The target is the chemotaxis protein CheW from Maritalea.

Target sequence: MDVDQMQVVCFEVGGQLLSMDVTWVSDVHKLDGLTPVPKAPSIVAGVLNLRGRIVLALNLGQILGGKQGEKAASLMINVQYLNESYGFLVDSVRDVVSLARDQVQPCPHHIDPVLASFARGTVRHEGRLMTILEVDGMIKSMLSQDLMHCA

Starting binder sequence: SFKNLRQAGASNEDLRLFIEMIQDDRFDDLDKEMDKVDDEFEKKMDELKKKGESEEVLNKLRAEYGKKFFEILDKYKEKKKALQ

Predicted complex (target, then binder):
Amino acid sequence: MDVDQMQVVCFEVGGQLLSMDVTWVSDVHKLDGLTPVPKAPSIVAGVLNLRGRIVLALNLGQILGGKQGEKAASLMINVQYLNESYGFLVDSVRDVVSLARDQVQPCPHHIDPVLASFARGTVRHEGRLMTILEVDGMIKSMLSQDLMHCA
Amino acid sequence: SFKNLRQAGASNEDLRLFIEMIQDDRFDDLDKEMDKVDDEFEKKMDELKKKGESEEVLNKLRAEYGKKFFEILDKYKEKKKALQ
Repeated sequence: MDVDQMQVVCFEVGGQLLSMDVTWVSDVHKLDGLTPVPKAPSIVAGVLNLRGRIVLALNLGQILGGKQGEKAASLMINVQYLNESYGFLVDSVRDVVSLARDQVQPCPHHIDPVLASFARGTVRHEGRLMTILEVDGMIKSMLSQDLMHCA
Repeated sequence: SFKNLRQAGASNEDLRLFIEMIQDDRFDDLDKEMDKVDDEFEKKMDELKKKGESEEVLNKLRAEYGKKFFEILDKYKEKKKALQ
């Protein structure tokens, strides 16, 4: 097995090209409505029931310190973490690609500090800077009382 | 899940096509068909694992799952071509 490769799902949020390891992705869904969660931080977009499972929908644009796209988010990337279901709201899902691990570079200095704090690194993809998210670290930070209170 | 699909033999291109399909309202019927395939696979896989079935038996179910997924992708390609 070639341990020097990683497979990522590529997607867009607020004009930013992002990705995550494909092994995190349980599914990709069209968003069909959310139930608001009273008094939740703004990063919590709501909840929904998918086939008997409660999915906590997260506004990925808010988590990364950027704007959600001007259009209502219509897509969600579903992720399993510690037997809980999370959905990340995204603008579009573009591709599934293989990356060489040794091509992953540190985040440039000009990149959003919040995005950088959740990044595994960056790569150039089709002439654009693509940021690879550290999904488990990002969810752990979200579950932290400090992050939940900062919303 | 993408993990299950990859384990069943889906390539990056197969997954890209699947992502393309689910983002297009014209193919909601195929998306729903795939949901049923996923649900059936998960249920059967859980039952076989609970019985302690061999890895050979589990792999046969994965092959069946992959076949159904690829059939749905073939329907997608055909329908897309016809719609131009």

Every structure and binding outcome here comes from computer prediction, and none has been measured experimentally.

## Round 1: Asp31

The binder's Asp31, in helix 3, has no steady contact with the target. What does the slightly longer acid of p.Asp31Glu do?

Prediction: The modelled interaction gets stronger, and the edit is kept. Glu31 just reaches the target's Lys30, and the binder's Phe2 and Lys3 gain backbone hydrogen bonds to the target's Asp27 and Ser26. The extra length may bring opposite charges closer.

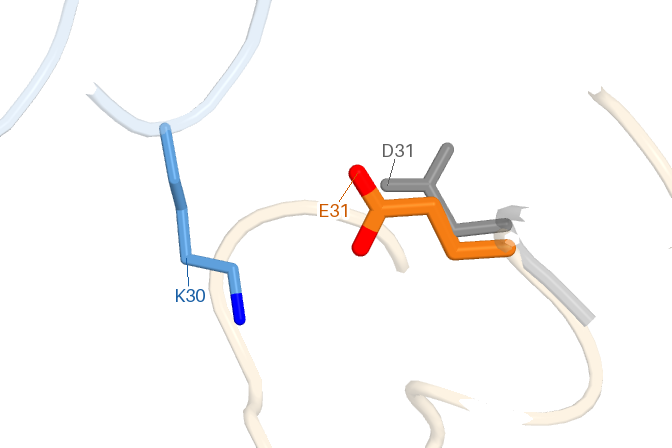
The edit p.Asp31Glu near the target's Lys30, with the old side chain gray, the new one orange and target residues blue. The close-ups each come from a single predicted structure, whose polar contacts are dashed; the text goes by what most predictions agree on, which may be fewer bonds.

## Round 2: Phe2, Leu15, Ile19 and Asp38

The binder's Phe2 lies against the target's Val22, Val25, Asp27 and Val96. Its Leu15 touches target Val96, Ile19 touches target Val93, and Asp38 forms a salt bridge with target Arg51. How do the conservative edits p.Phe2Met, p.Leu15Ile, p.Ile19Leu and p.Asp38Glu fare together?

Prediction: The modelled interaction becomes much weaker. Met2 loses Asp27 and Val96, and Glu38 only grazes Arg51, though Ile15 keeps Val96 and Leu19 adds the target's Val28 and Asp95. This round cannot single out a cause.

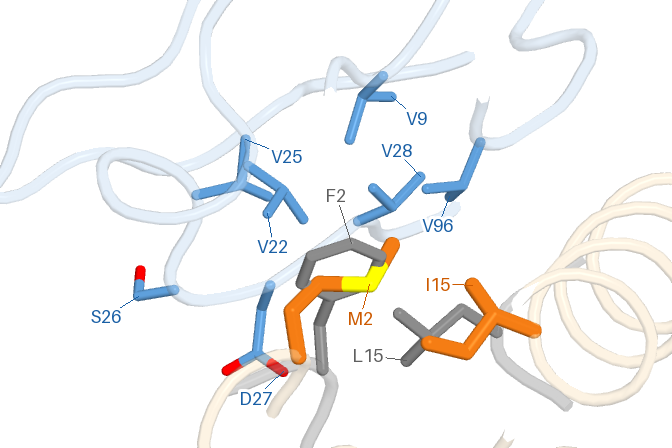
The edits p.Phe2Met and p.Leu15Ile, with target residues including Val22, Val25 and Val96.

## Round 3: Ile22

In helix 2, the binder's Ile22 rests against the target's Val28. What follows from the larger side chain of p.Ile22Trp?

Prediction: A much weaker modelled interaction results. Trp22 meets the target's His29 instead, and the binder's Phe2 loses target Val96. The bulky ring may shift how the whole binder sits.

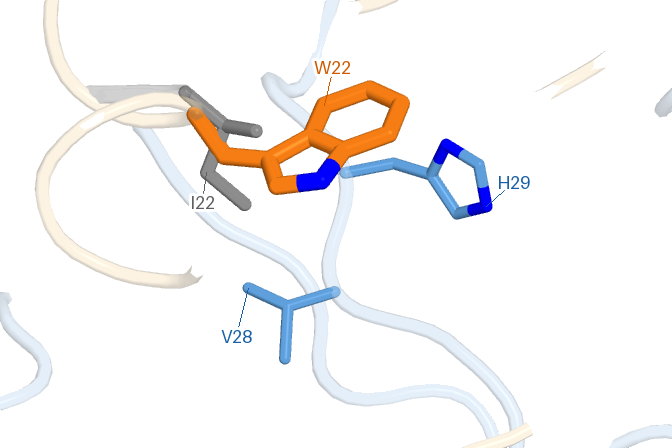
The edit p.Ile22Trp beside the target's Val28 and His29.

## Round 4: Ile19

The binder's Ile19, also in helix 2, touches the target's Val93. What happens when p.Ile19Ala trims it to a methyl group?

Prediction: The modelled interaction strengthens, so Ala19 joins Glu31 in the best design so far. It still touches Val93, and the side of the binder's Gln23 now does too. A smaller residue probably lets the helix settle against this strand.

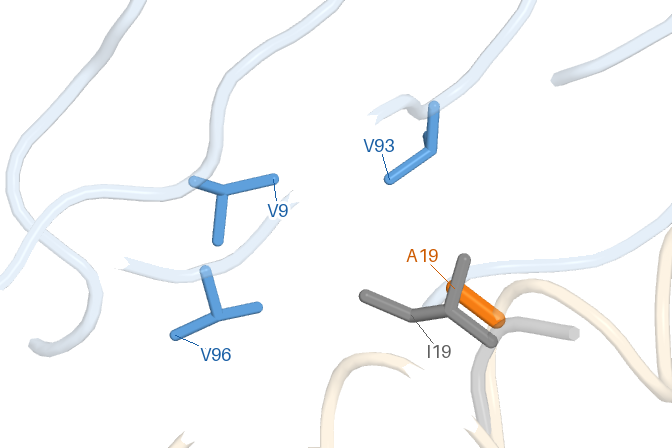
The edit p.Ile19Ala with the target's Val9, Val93 and Val96.

## Round 5: Phe2, Arg6, Arg16 and Asp24

Alongside Phe2 on its valine patch, the binder's Arg6 touches target Val22 and Thr23, Arg16 touches target Asp95, and the loop residue Asp24 brushes target Lys30. What comes of combining p.Phe2Gln, p.Arg6Tyr, p.Arg16Phe and p.Asp24Met?

Prediction: The modelled interaction is far weaker, and the binder cannot be placed reliably. Polar glutamine seems a poor match for valines, but any of the edits could contribute.

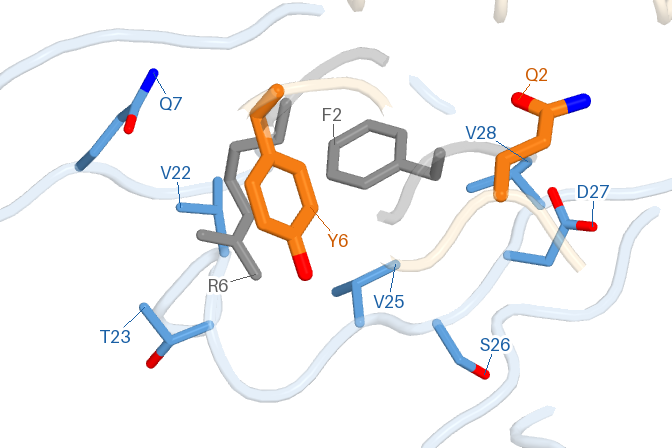
The edits p.Phe2Gln and p.Arg6Tyr, overlaid on the earlier design's pose, near the target's Val22, Thr23 and Val25.

## Round 6: Asp39

The binder's Asp39, in helix 3, forms a salt bridge with the target's Arg51. What does the uncharged p.Asp39Leu do?

Prediction: The modelled interaction is about the same, and the edit is not kept. Leu39 lies against Arg51 without pairing charges. The salt bridge may be worth little, as is common where water competes.

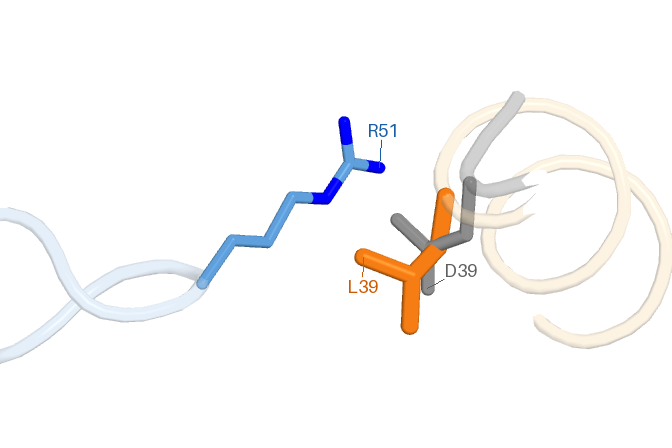
The edit p.Asp39Leu beside the target's Arg51.

## Round 7: Phe2, Ile22, Gln23 and Asp39

The binder's Phe2 covers the valine patch, Ile22 now touches target His29, and Asp39 pairs with target Arg51. Its Gln23 contacts target Leu75 and hydrogen-bonds to the backbone of target Val93. How does the set p.Phe2Arg, p.Ile22Phe, p.Gln23Gly and p.Asp39Asn perform?

Prediction: The modelled interaction weakens sharply, leaving no trustworthy pose. A charge among valines, extra bulk at position 22 and the loss of the glutamine side chain are all plausible causes.

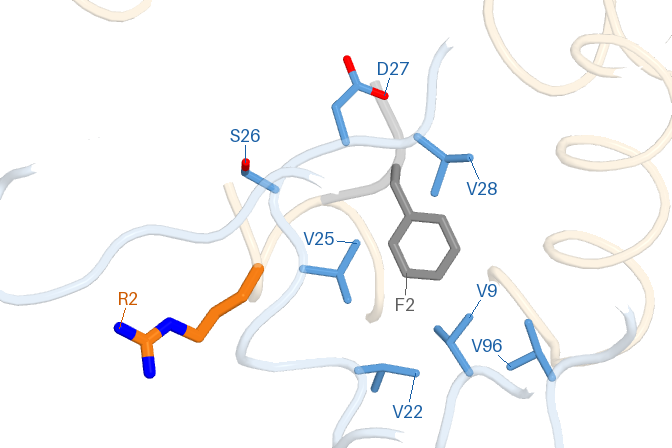
The edit p.Phe2Arg, overlaid on the earlier design's pose, among the target's Val9, Val22, Val25 and Val96.

## Round 8: Asp39

The binder's Asp39 still pairs with the target's Arg51. What is the effect of p.Asp39Pro, which puts proline into helix 3?

Prediction: Little changes in the modelled interaction, and Asp39 stays. Pro39 makes no lasting target contact, which again suggests that this salt bridge is dispensable.

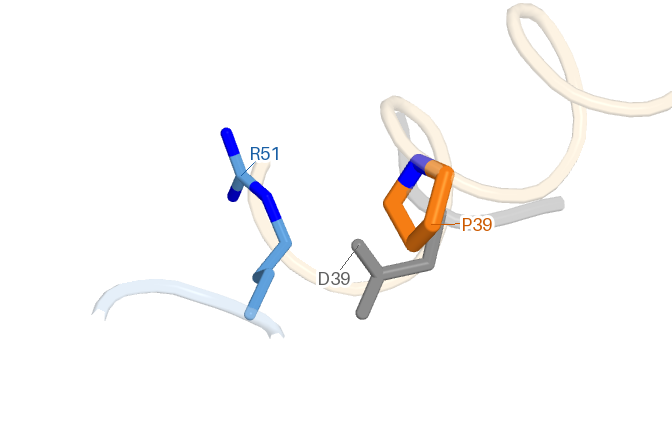
The edit p.Asp39Pro near the target's Arg51.

## Round 9: Gln23

At the end of helix 2, the binder's Gln23 touches the target's Leu75 and Val93 and hydrogen-bonds to the latter's backbone. How does p.Gln23Phe suit these hydrophobic neighbours?

Prediction: The modelled interaction gets much weaker, and the binder's position becomes uncertain. Phenylalanine's side chain cannot make that hydrogen bond, and its ring may not fit.

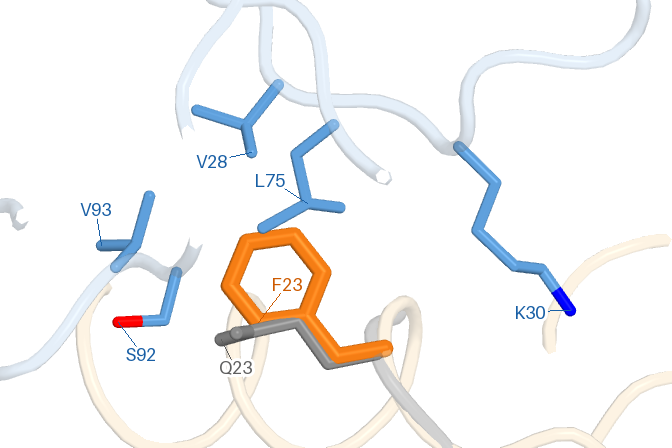
The edit p.Gln23Phe, overlaid on the earlier design's pose, near the target's Leu75, Ser92 and Val93.

## Round 10: Leu15

The binder's Leu15, in helix 2, sits against the target's Val96. What does p.Leu15Ile do on its own?

Prediction: It makes the modelled interaction far weaker. Ile15 still touches Val96, but the binder's Phe2 loses both Val96 and target Asp27. Branching closer to the backbone may disturb the seating of Phe2, which could also account for round 2.

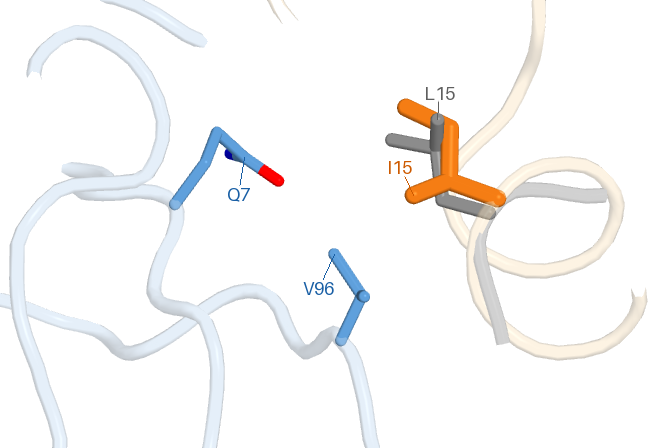
The edit p.Leu15Ile with the target's Gln7 and Val96.

## Round 11: Ile22

The binder's Ile22 leans on the target's His29. How does a small polar residue fare here, with p.Ile22Ser?

Prediction: The modelled interaction weakens. Ser22 touches target Val28 and makes a backbone hydrogen bond with target Lys30, but the binder's Phe2 again loses target Asp27 and Val96. Taken with round 3, this suggests a preference for a medium-sized hydrophobic side chain.

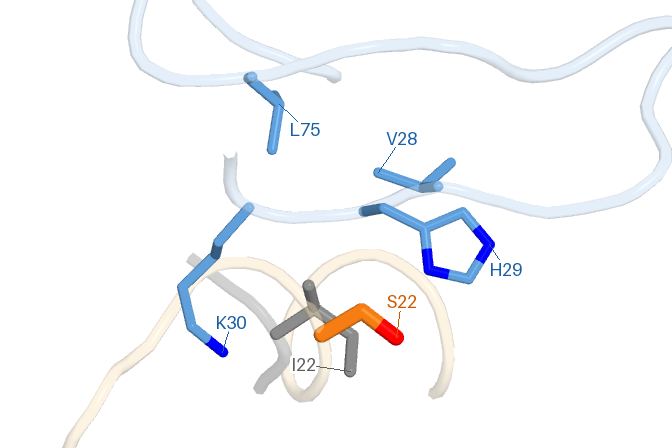
The edit p.Ile22Ser with the target's Val28, His29, Lys30 and Leu75.

## Round 12: Arg6

In helix 1, the binder's Arg6 lies along the target's Val22 and Thr23. What happens when p.Arg6Glu reverses its charge?

Prediction: The modelled interaction turns much weaker. Glu6 leaves both residues and only skims the target's Gln7. It may be too short to cover this surface, or its charge may be unsuitable.

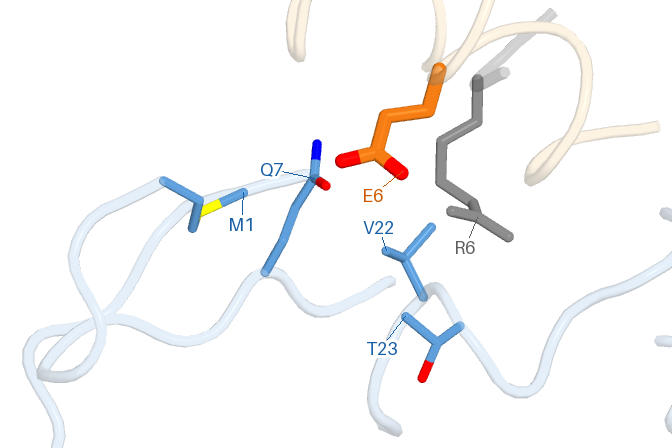
The edit p.Arg6Glu with the target's Met1, Gln7, Val22 and Thr23.

## Round 13: Asp24

The binder's Asp24, in the loop after helix 2, makes only glancing contact with the target's Lys30. What does p.Asp24Trp change?

Prediction: The modelled interaction holds roughly level, and the edit is dropped. Trp24 likewise just brushes Lys30, while the binder's Glu31 trades a salt bridge with Lys30 for a hydrogen bond to target His29. Position 24 probably lies too far out to matter much.

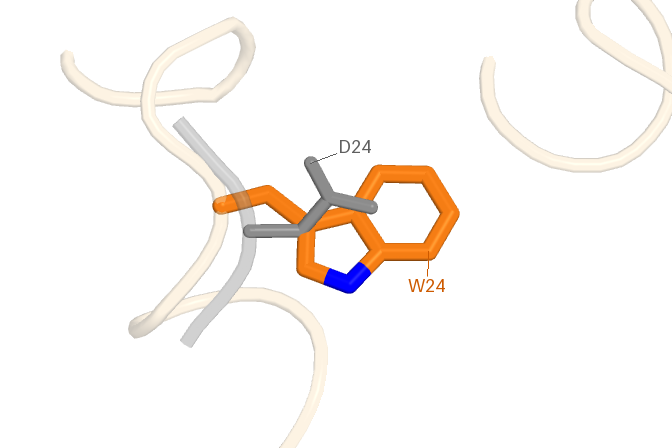
The edit p.Asp24Trp, with no target residue near enough to draw.

## Round 14: Arg16

The binder's Arg16, in helix 2, lies against the target's Asp95. What does p.Arg16Leu do to this meeting?

Prediction: The modelled interaction is greatly weakened, with no dependable placement of the binder. Although no salt bridge was modelled here, a long, positive side chain probably suits the acidic neighbour better than a hydrophobic one.

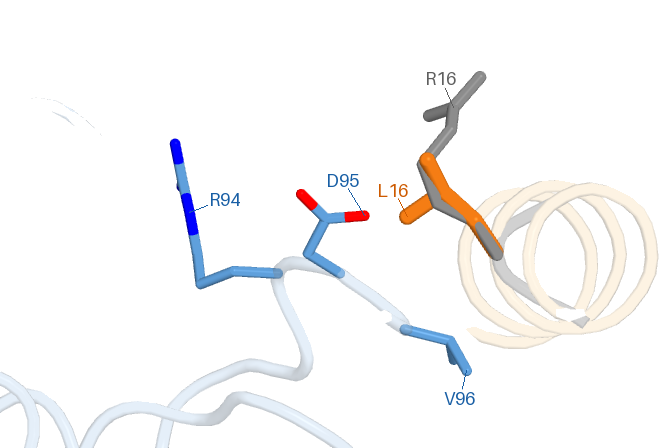
The edit p.Arg16Leu, overlaid on the earlier design's pose, near the target's Arg94, Asp95 and Val96.

## Round 15: Lys3, Phe18, Val37 and Phe70

The binder's Lys3 touches the target's Ser26, and their backbones share a hydrogen bond. Its Phe18 grazes target Asp27 and Val28, while Val37 and Phe70, in helices 3 and 4, make no steady target contact. What results from p.Lys3Phe, p.Phe18Tyr, p.Val37Leu and p.Phe70Leu?

Prediction: The modelled interaction grows stronger, and all four edits are carried forward. Phe3 keeps the Ser26 contacts, Tyr18 hydrogen-bonds to Asp27, and both leucines stay off the target. The binder's Glu42 also gains a salt bridge with target Arg53. The tyrosine hydroxyl is a plausible contributor, but no edit was tested alone.

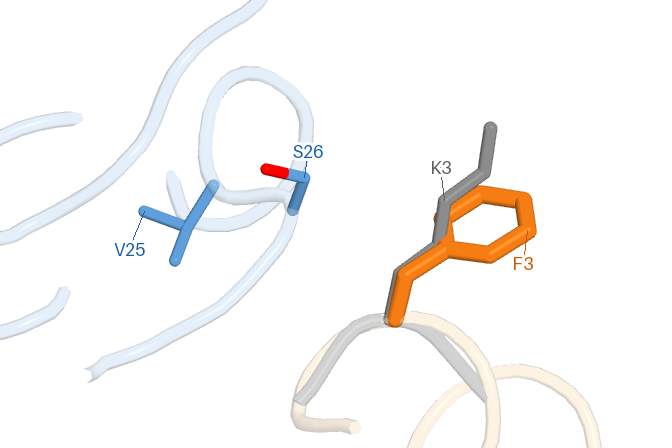
The edit p.Lys3Phe beside the target's Val25 and Ser26.

## Round 16: Tyr18, Ala19, Asp25 and Asp28

The binder's Tyr18 hydrogen-bonds to target Asp27, Ala19 touches target Val93, and Asp25 and Asp28 form salt bridges with target Lys30. Where do p.Tyr18Leu, p.Ala19Leu, p.Asp25Pro and p.Asp28His lead?

Prediction: They give a far weaker modelled interaction. Leu18 and Pro25 lose steady contact, His28 hardly reaches Lys30, and Leu19 touches target Val28 as well as Val93. Lost polar contacts and renewed bulk at position 19 may both matter.

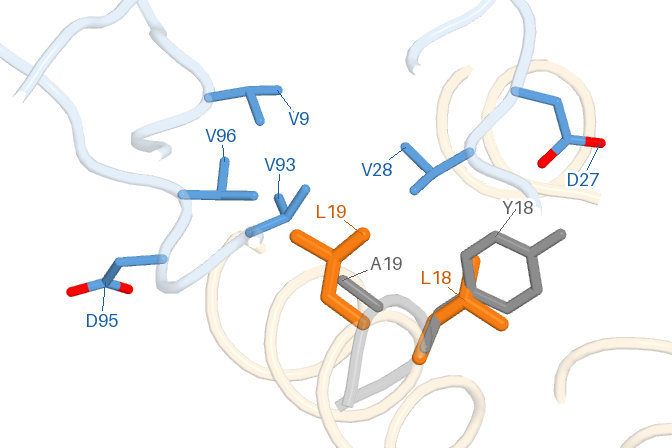
The edits p.Ala19Leu and p.Tyr18Leu, with target residues including Asp27, Val28 and Val93.

## Round 17: Phe2

The binder's Phe2 nestles among the target's Val9, Val22, Val25 and Val96, with a backbone hydrogen bond to target Asp27. What does the added hydroxyl of p.Phe2Tyr do?

Prediction: The modelled interaction becomes much weaker, and no reliable pose emerges. The valine patch probably offers the hydroxyl neither room nor a partner.

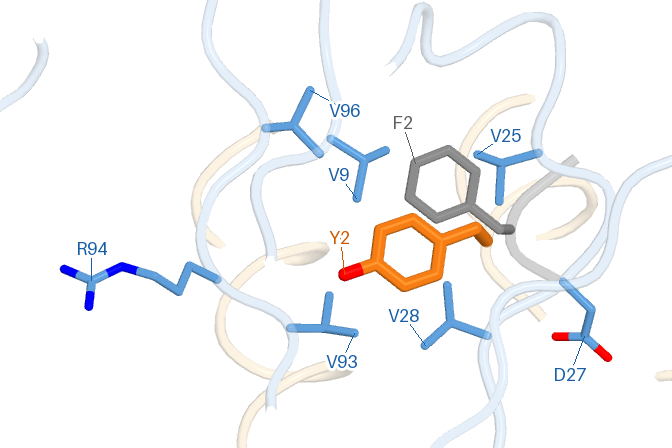
The edit p.Phe2Tyr, with target residues including Val9, Val25 and Val96.

## What CheW wants from a binder

The best design overall comes from round 15 and carries p.Lys3Phe, p.Phe18Tyr, p.Ile19Ala, p.Asp31Glu, p.Val37Leu and p.Phe70Leu. Its interface is confidently predicted, and its modelled interaction is far stronger than the starting binder's.

Final binder sequence: SFFNLRQAGASNEDLRLYAEMIQDDRFDDLEKEMDKLDDEFEKKMDELKKKGESEEVLNKLRAEYGKKFLEILDKYKEKKKALQ

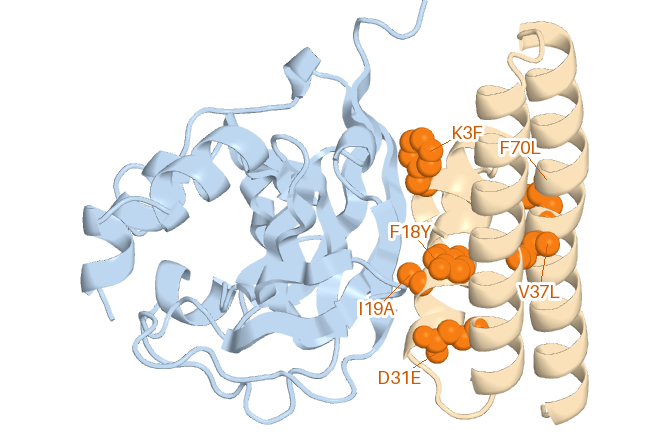
The final complex, with the target pale blue, the binder pale orange and the changed side chains as orange spheres.

The predictions favor a closely fitted hydrophobic centre: binder Phe2 among the target's valines, Leu15 on target Val96, a small Ala19 over target Val93, and a medium-sized Ile22 against target Val28 and His29.

Around it, they favor long polar side chains: binder Arg6 along target Val22 and Thr23, Arg16 beside target Asp95, and Gln23 bonded to the backbone of target Val93. Binder acids near target Lys30 also appear helpful. Tyr18 facing target Asp27 belongs to a favorable combination, though its own share is unknown. Binder positions 24 and 39 tolerate the substitutions tried.

The predictions disfavor polar groups at binder position 2, isoleucine at 15, tryptophan or serine at 22, an acid at 6, and hydrophobic replacements at 16 or 23. Near the centre, even an added hydroxyl or a shifted branch can greatly weaken the modelled interaction.